# Mutating a nanobody against a bacterial cytoplasmic protein

The target, a bacterial cytoplasmic protein or possibly one domain of it: MTKDRATSYREGIEMDYPVATNTKIYAGSLVCVNGNGFVVPGADTAGHKFIGVALEQVDNDPGANGAKSLRVRRTGVFEFDAVSITQAMVGDPMYAVDDHTFDDAGGPTNDIKVGILVKYVSATQGWIDVGR

The starting nanobody: QVQLQESGGGLVQPGGSLRLSCSASGSSFSIDTMGWYRQALGKQRELVANINSDGSTDYIDSVKGRFTISRDNAKNMVYLQMNSLKPEDTAVYFCNALVEFLDEPGFFKFYWGQGTQVTVSS

Predicted complex (target, then binder):
């Protein structure tokens, strides 16, 4: 660079993302983007990437890719359902099973990391540090 | 624990107005994102309006220009001003809020209210 750049910025805690074709997203759900970068429900799906927690319901069914946008919270500690966890797993990475459920590395096959388990509640419920 | 309580519902004629309120009560919390949802008889709950932590708002197309969401952070209140009401706006209206626990900073949970009935008929 040969001069100072007027670089745009924002804190990036929340972002709007385009929703996939014929897709409904529920508030409070885990969300991913598909291979084309459009929001889909969280799932153990090859090629999908986790992006955060939906802050609102968006119904893009029917709808083309990107016809509606969704506000996504990309950070924070949220409580979700678990398949089977233990207290000893606190600090371990956790992976998407569906749009409200996570499991440890031994469960889901596509390794869609949602975050770190930071608080054990029960075998079926815990707090996730999302996006870590 | 946090509890959300809606008020301001009732019976109104087409073209009329109502203002819904949602109060949040509990200890050691702040409210992040808030929204209004509605459920008509025999239908699924749907978003009506959302207000984000930065103050930005979103509305479904059928209510744009007629409904206004607002919030009072000092009182932990969210409001829905509903103007030019139509029979198709008849539903139970629920408030929803993403809550941060101040004694556990960075910990968030969604809460739902019990609902308030809005009926628009002549």
């Amino acid at each position: 660079m040969t001069k100072d750049r007027a670089t745009s910025y924002r804190e990036g805690i929340e972002m709007d993302y385009p929703v996939a074709t014929n897709t409904k997203i529920y508030a409070g759900s885990l969300v991913c983007v598909n291979g084309n970068g459009f929001v889909v429900p969280g799932a153990d799906t090859a090629g999908h990437k986790f992006i955060g927690v939906a802050l609102e319901q968006v119904d893009n069914d029917p709808g083309a890719n990107g016809a509606k946008s969704l506000r996504v919270r990309r950070t924070g500690v949220f409580e979700f359902d678990a398949v089977s966890i233990t207290q000893a797993m606190v600090g371990d990475p956790m992976y998407a099973v569906d749009d409200h459920t996570f499991d440890d590395a031994g469960g889901p096959t596509n390794d869609i990391k949602v975050g770190i388990l930071v608080k054990y509640v029960s075998a079926t419920q815990g707090w996730i540090d999302v996006g870590r | 624990q946090v509890q959300l309580q809606e008020s301001g519902g009732g019976l109104v004629q087409p073209g009329g107005s109502l203002r819904l309120s949602c109060s949040a009560s509990g200890s050691s919390f702040s409210i992040d994102t808030m929204g209004w949802y509605r459920q008509a008889l025999g239908k699924q709950r749907e978003l009506v309006a959302n207000i984000n932590s930065d103050g930005s708002t979103d509305y479904i197309d059928s209510v744009k220009g007629r409904f206004t969401i607002s919030r009072d952070n000092a009182k932990n209140m969210v409001y829905l001003q509903m103007n030019s009401l139509k029979p198709e706006d008849t539903a139970v209206y629920f408030c929803n809020a993403l809550v941060e626990f101040l004694d556990e900073p960075g910990f968030f949970k969604f809460y739902w209210g019990q609902g308030t009935q809005v009926t628009v008929s002549s």

Residues are numbered sequentially along each chain, not by an antibody scheme. All structures and outcomes here were computed, not measured.

The site consisted of strands and their connecting loops. The nanobody's third binding loop, CDR3, formed backbone hydrogen bonds with target Val77 and laid hydrophobic side chains against Leu55, Phe78 and Trp127. CDR1 and CDR2 faced the target's charged Glu14, Glu56, Arg71 and Arg73, while the framework hydrogen-bonded to its Gln57.

## Round 1: G106Q + F107W

The CDR3 mutations G106Q + F107W brought a predicted gain over the start and became the running best. Binder Gln106 kept glycine's backbone hydrogen bond to target Val77. Phe107 had rested against the target's Val77 and Trp127, and the larger Trp107 also reached Val118 and Lys119. That broader packing may explain the gain, though neither mutation was tested alone.

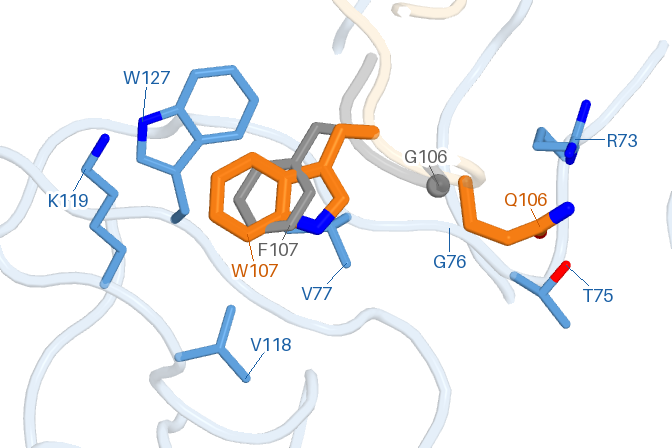
G106Q and F107W near target Val77, Val118, Lys119 and Trp127, with old side chains gray, new ones orange and target residues blue. Each close-up shows one of several predicted models, with close polar atoms joined by dashes; the text counts only contacts that most of the models share.

## Round 2: D54E + F108V

With D54E + F108V, computed binding fell far below the running best. In CDR2, Asp54 had formed a salt bridge with target Arg71, while CDR3's Phe108 had lain against target Arg73, Gly76 and Phe78. The variant could not be placed reliably. Valine may be too small to replace the ring, or the longer acid may fit poorly.

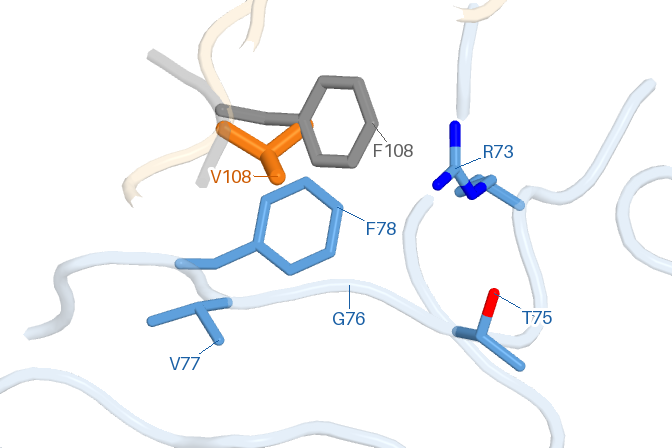
F108V beside target Arg73, Gly76 and Phe78.

## Round 3: F101L + F108Y

F101L + F108Y was predicted to bind far worse. CDR3's Phe101 had only grazed target Trp127, whereas tyrosine added a hydroxyl to a well-packed ring at 108. That polar group may be hard to accommodate, but the modelled complex was too uncertain to tell.

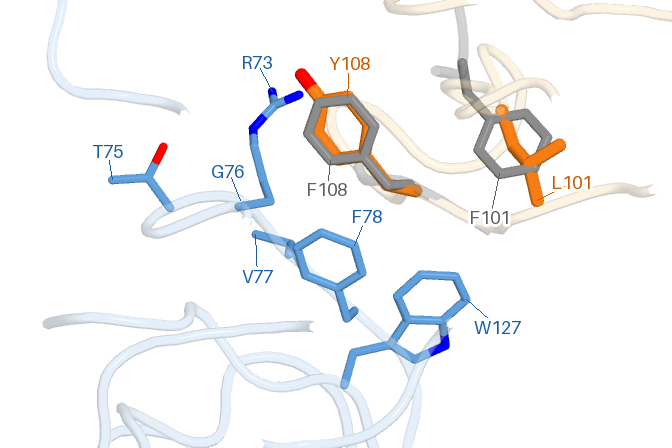
F101L and F108Y with target Arg73, Phe78 and Trp127.

## Round 4: W107I + F108Y

A large predicted loss followed W107I + F108Y, and no dependable binding arrangement emerged. Besides repeating the hydroxyl at 108, this pair removed the broad ring that had spanned target Val77, Val118, Lys119 and Trp127. Isoleucine probably covers less of that surface.

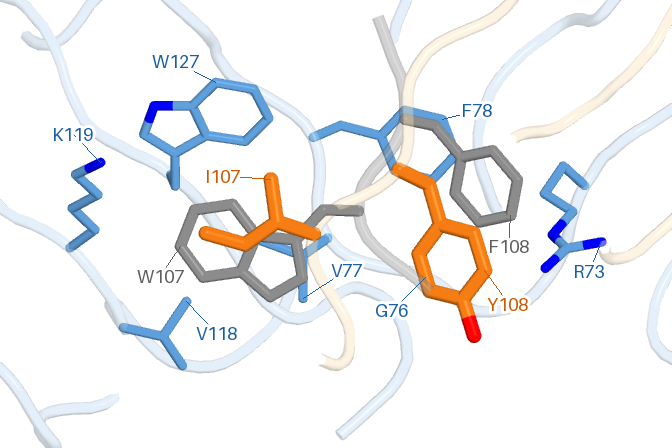
W107I and F108Y among target Val77, Phe78, Val118 and Trp127.

## Round 5: N52Y + F108W

Computed binding went down with N52Y + F108W. In CDR2, Tyr52 kept asparagine's contact with target Arg71 and added packing and a hydrogen bond to Glu56. Trp108 retained phenylalanine's contacts, including the backbone bond to target Val77.

Elsewhere, binder Asn50 gained a hydrogen bond to Glu56 and binder Phe110 reached target Val53, but CDR1's Thr33 lost touch with target Leu55. These mostly added contacts do not readily explain the loss.

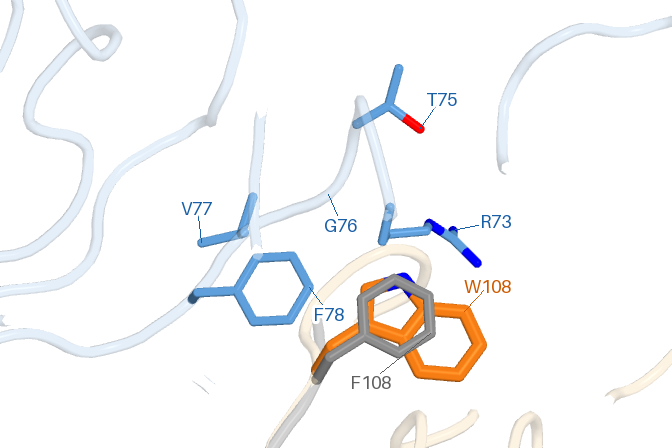
F108W against target Arg73, Gly76, Val77 and Phe78.

## Round 6: N50P + F110L

N50P + F110L was predicted to diminish binding sharply, leaving the nanobody's position unclear. CDR2's Asn50 had only brushed target Leu55 and Glu56, while CDR3's Phe110 had sat on Gly28 and Leu55. Proline may distort the backbone, and leucine may cover a glycine less well than a flat ring does.

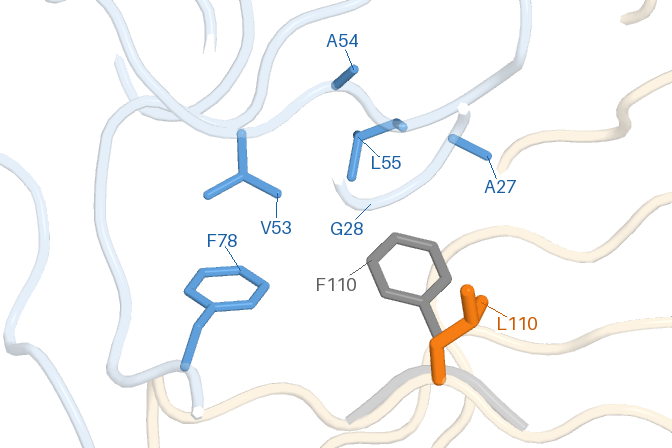
F110L near target Gly28 and Leu55, with the variant overlaid on the earlier design's pose.

## Round 7: W107Y + F108W

W107Y + F108W was far inferior by the score. Both binder positions stayed aromatic, yet their packing around target Val77, Phe78 and Trp127 gave way to an uncertain complex. Ring size and shape therefore seem to matter here.

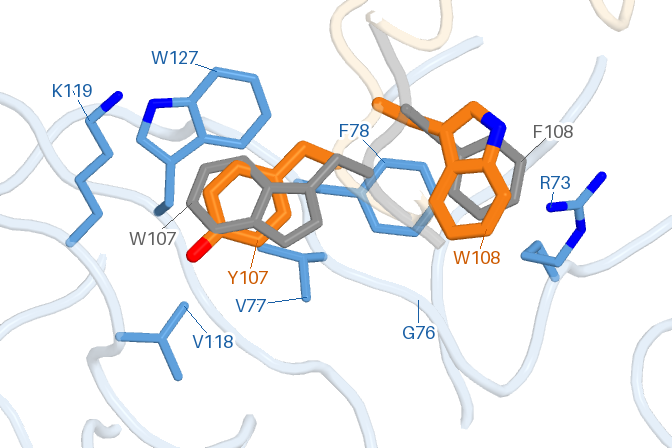
W107Y and F108W with target Val77, Phe78, Val118 and Trp127.

## Round 8: S53G + F110L

Computed binding dropped steeply with S53G + F110L, and the new contacts could not be established. In the running best, CDR2's Ser53 made only slight contact with target Glu14. Glycine might loosen that loop, while leucine again removed the ring over target Gly28 and Leu55.

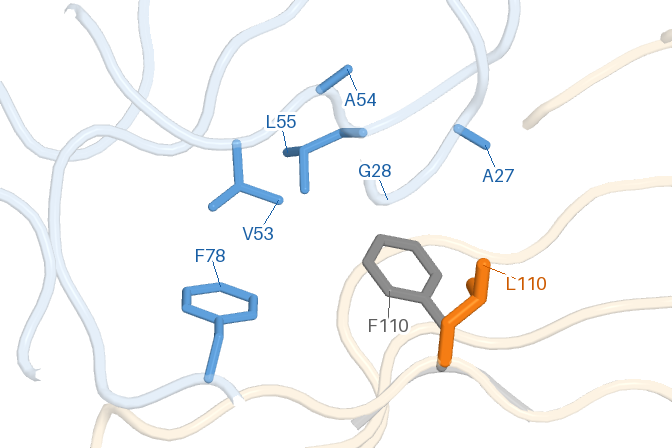
F110L superimposed on the earlier design's pose, beside target Gly28, Val53 and Leu55.

## Round 9: S53A + F101W

S53A + F101W produced a large predicted loss. Binder Ser53 and Phe101 had lightly touched target Glu14 and Trp127, respectively, and neither replacement made a lasting target contact. Such small contact changes leave the size of the loss unexplained.

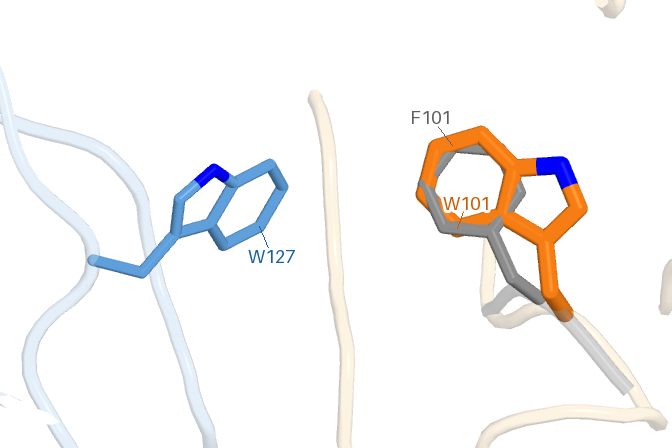
F101W shown with target Trp127.

## Round 10: D32E + F110L

The D32E + F110L variant was predicted to bind much worse and had no convincing placement. CDR1's Asp32 had made a salt bridge to target Arg73 while sitting near the like-charged Glu14. A longer acid could upset that balance, although the missing Phe110 ring is also a plausible cause.

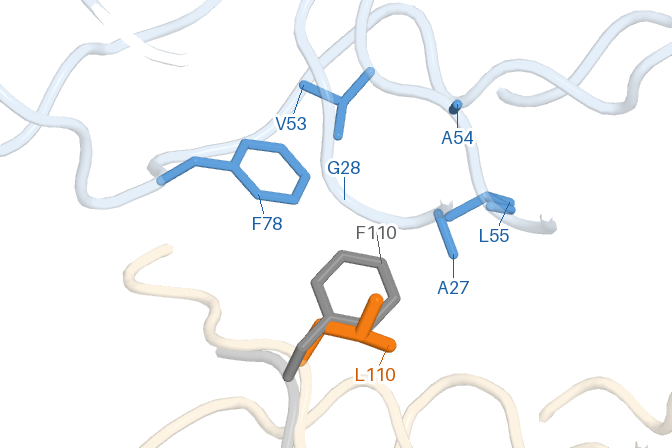
F110L with target Gly28, Leu55 and Phe78.

## Round 11: N50G + F108Y

N50G + F108Y sent computed binding far down, with no trustworthy geometry to inspect. Glycine removed a side chain at the edge of target Leu55 and Glu56. Tyr108 had now fared badly with three different partners, suggesting that its hydroxyl suits the target's Arg73 and Phe78 patch poorly.

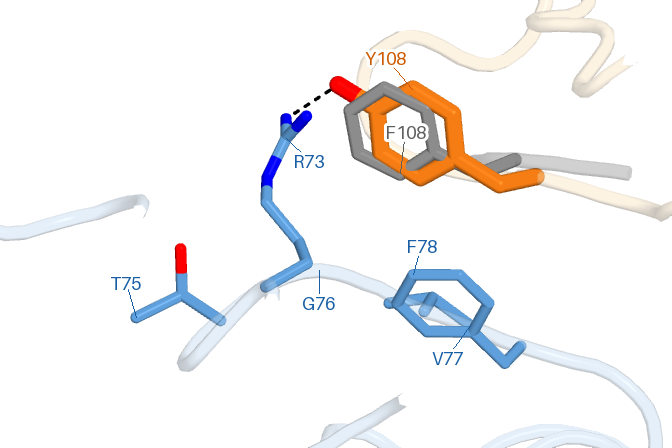
F108Y next to target Arg73, Gly76 and Phe78.

## Round 12: D58L + F110S

By the score, D58L + F110S was greatly inferior. Leucine removed a CDR2 negative charge near target Glu56, which should ease repulsion, but small, polar serine replaced the ring on target Gly28 and Leu55. Lost packing may have outweighed any relief, though the variant's orientation was unresolved.

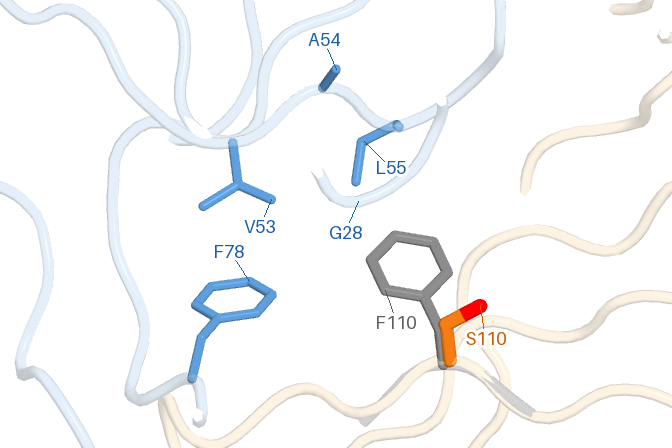
F110S near target Gly28 and Leu55, with the variant placed on the earlier design's pose.

## Round 13: T33S + D54G

T33S + D54G was predicted to diminish binding greatly and yielded no reliable complex. Serine trimmed a methyl group from the binder residue resting on target Leu55, and glycine removed the acid paired with target Arg71. Either could have contributed, and an unchanged CDR3 did not compensate.

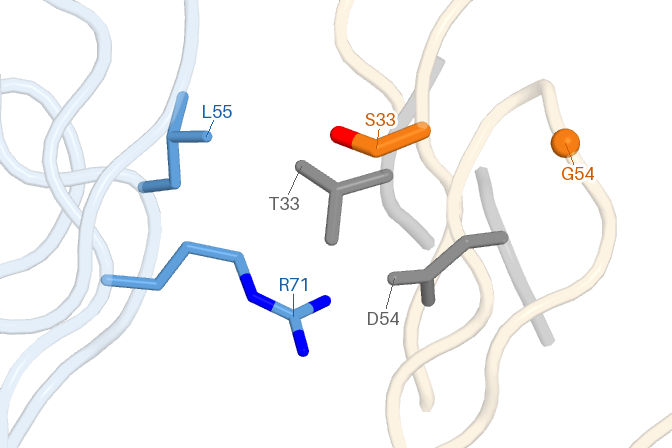
T33S and D54G with target Leu55 and Arg71.

## Round 14: D58V + E104H

D58V + E104H was predicted to boost binding greatly, and it joined the round 1 mutations in the running best. Binder Asp58 had held a negative charge near target Glu56, whereas neutral Val58 merely skimmed that residue. Relief of repulsion is a plausible explanation. Neither Glu104 nor His104 in CDR3 contacted the target consistently, but that mutation also removed an acid and may have contributed.

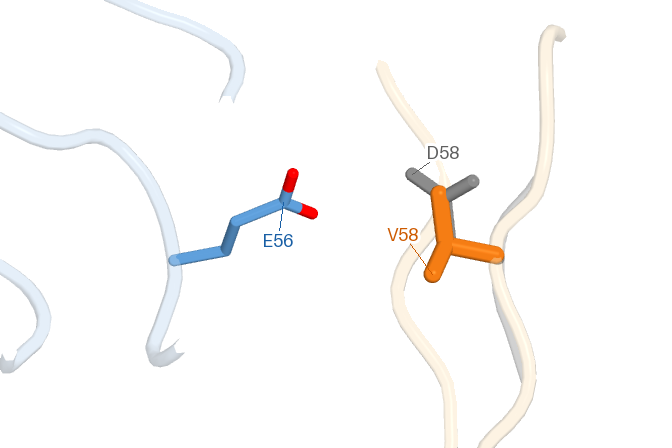
D58V beside target Glu56.

## Round 15: D32Y + F108Q

Against the new running best, D32Y + F108Q gave a large predicted loss. Tyrosine removed the charge that paired with target Arg73, and polar glutamine replaced the ring lying against that same arginine and Phe78. Weakening both interactions may be why no clear binding mode appeared.

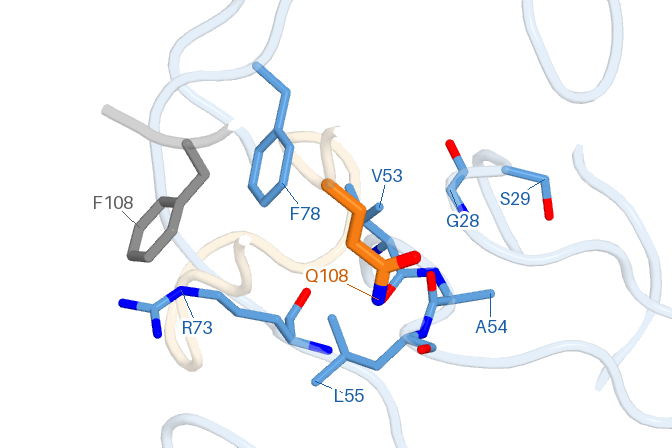
F108Q overlaid on the earlier design's pose, with target Gly28, Leu55, Arg73 and Phe78.

## Round 16: N52W + F108N

Computed binding fell heavily with N52W + F108N, and the nanobody's placement was again doubtful. Tryptophan added bulk where binder Asn52 had met target Arg71, while the small amide at 108 probably could not replace phenylalanine's packing.

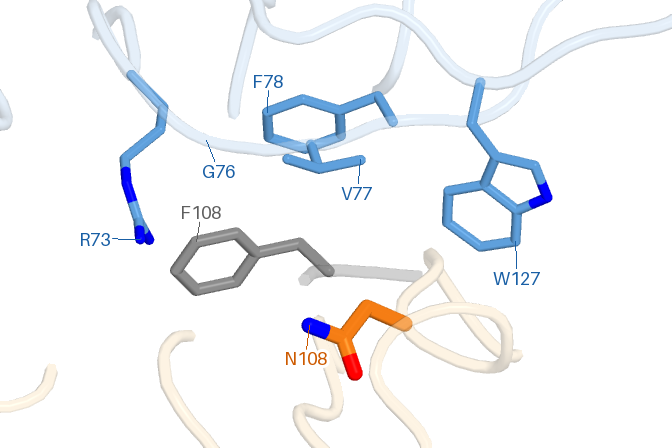
F108N near target Arg73, Gly76, Val77 and Phe78.

## The final design: D58V + E104H + G106Q + F107W

The best design overall came from round 14: QVQLQESGGGLVQPGGSLRLSCSASGSSFSIDTMGWYRQALGKQRELVANINSDGSTVYIDSVKGRFTISRDNAKNMVYLQMNSLKPEDTAVYFCNALVEFLDHPQWFKFYWGQGTQVTVSS

It was predicted to bind far better than the start, with a confidently modelled interface. That interface included hydrogen bonds from binder Gln44 to target Lys24 and from binder Asn50 to target Glu56.

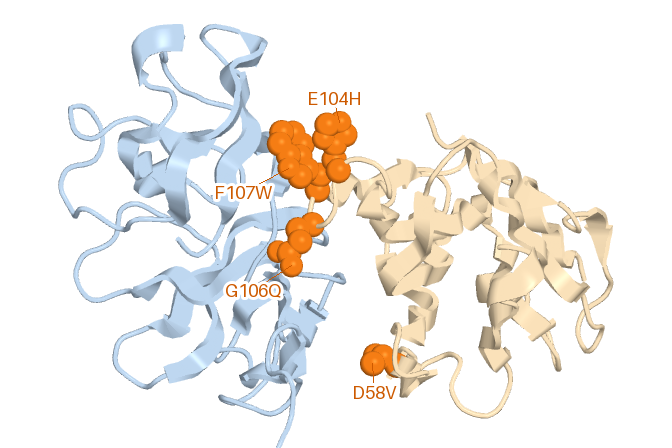
The final complex, with the target pale blue, the binder pale orange and the mutated side chains as orange spheres.

## What this target wants from a binder

The predictions favored an aromatic CDR3 with backbone bonds from positions 106 and 108 to target Val77. The preferred side chains were tryptophan at 107 over the target's Val118 and Trp127 patch, phenylalanine at 108 against Arg73 and Phe78, and phenylalanine at 110 over Gly28 and Leu55.

Around that core, they favored keeping binder Asp32 and Asp54 opposite target Arg73 and Arg71, Thr33 on target Leu55, and the framework's hydrogen bonds to target Gln57. At binder position 58, neutral valine appeared to suit the neighboring target Glu56 better than an acid did.

The changes to avoid were replacing Phe108 or Phe110, even conservatively, and altering the salt-bridging aspartates, since every such variant brought a predicted loss. All mutations came in pairs, so these preferences for individual positions remain inferences.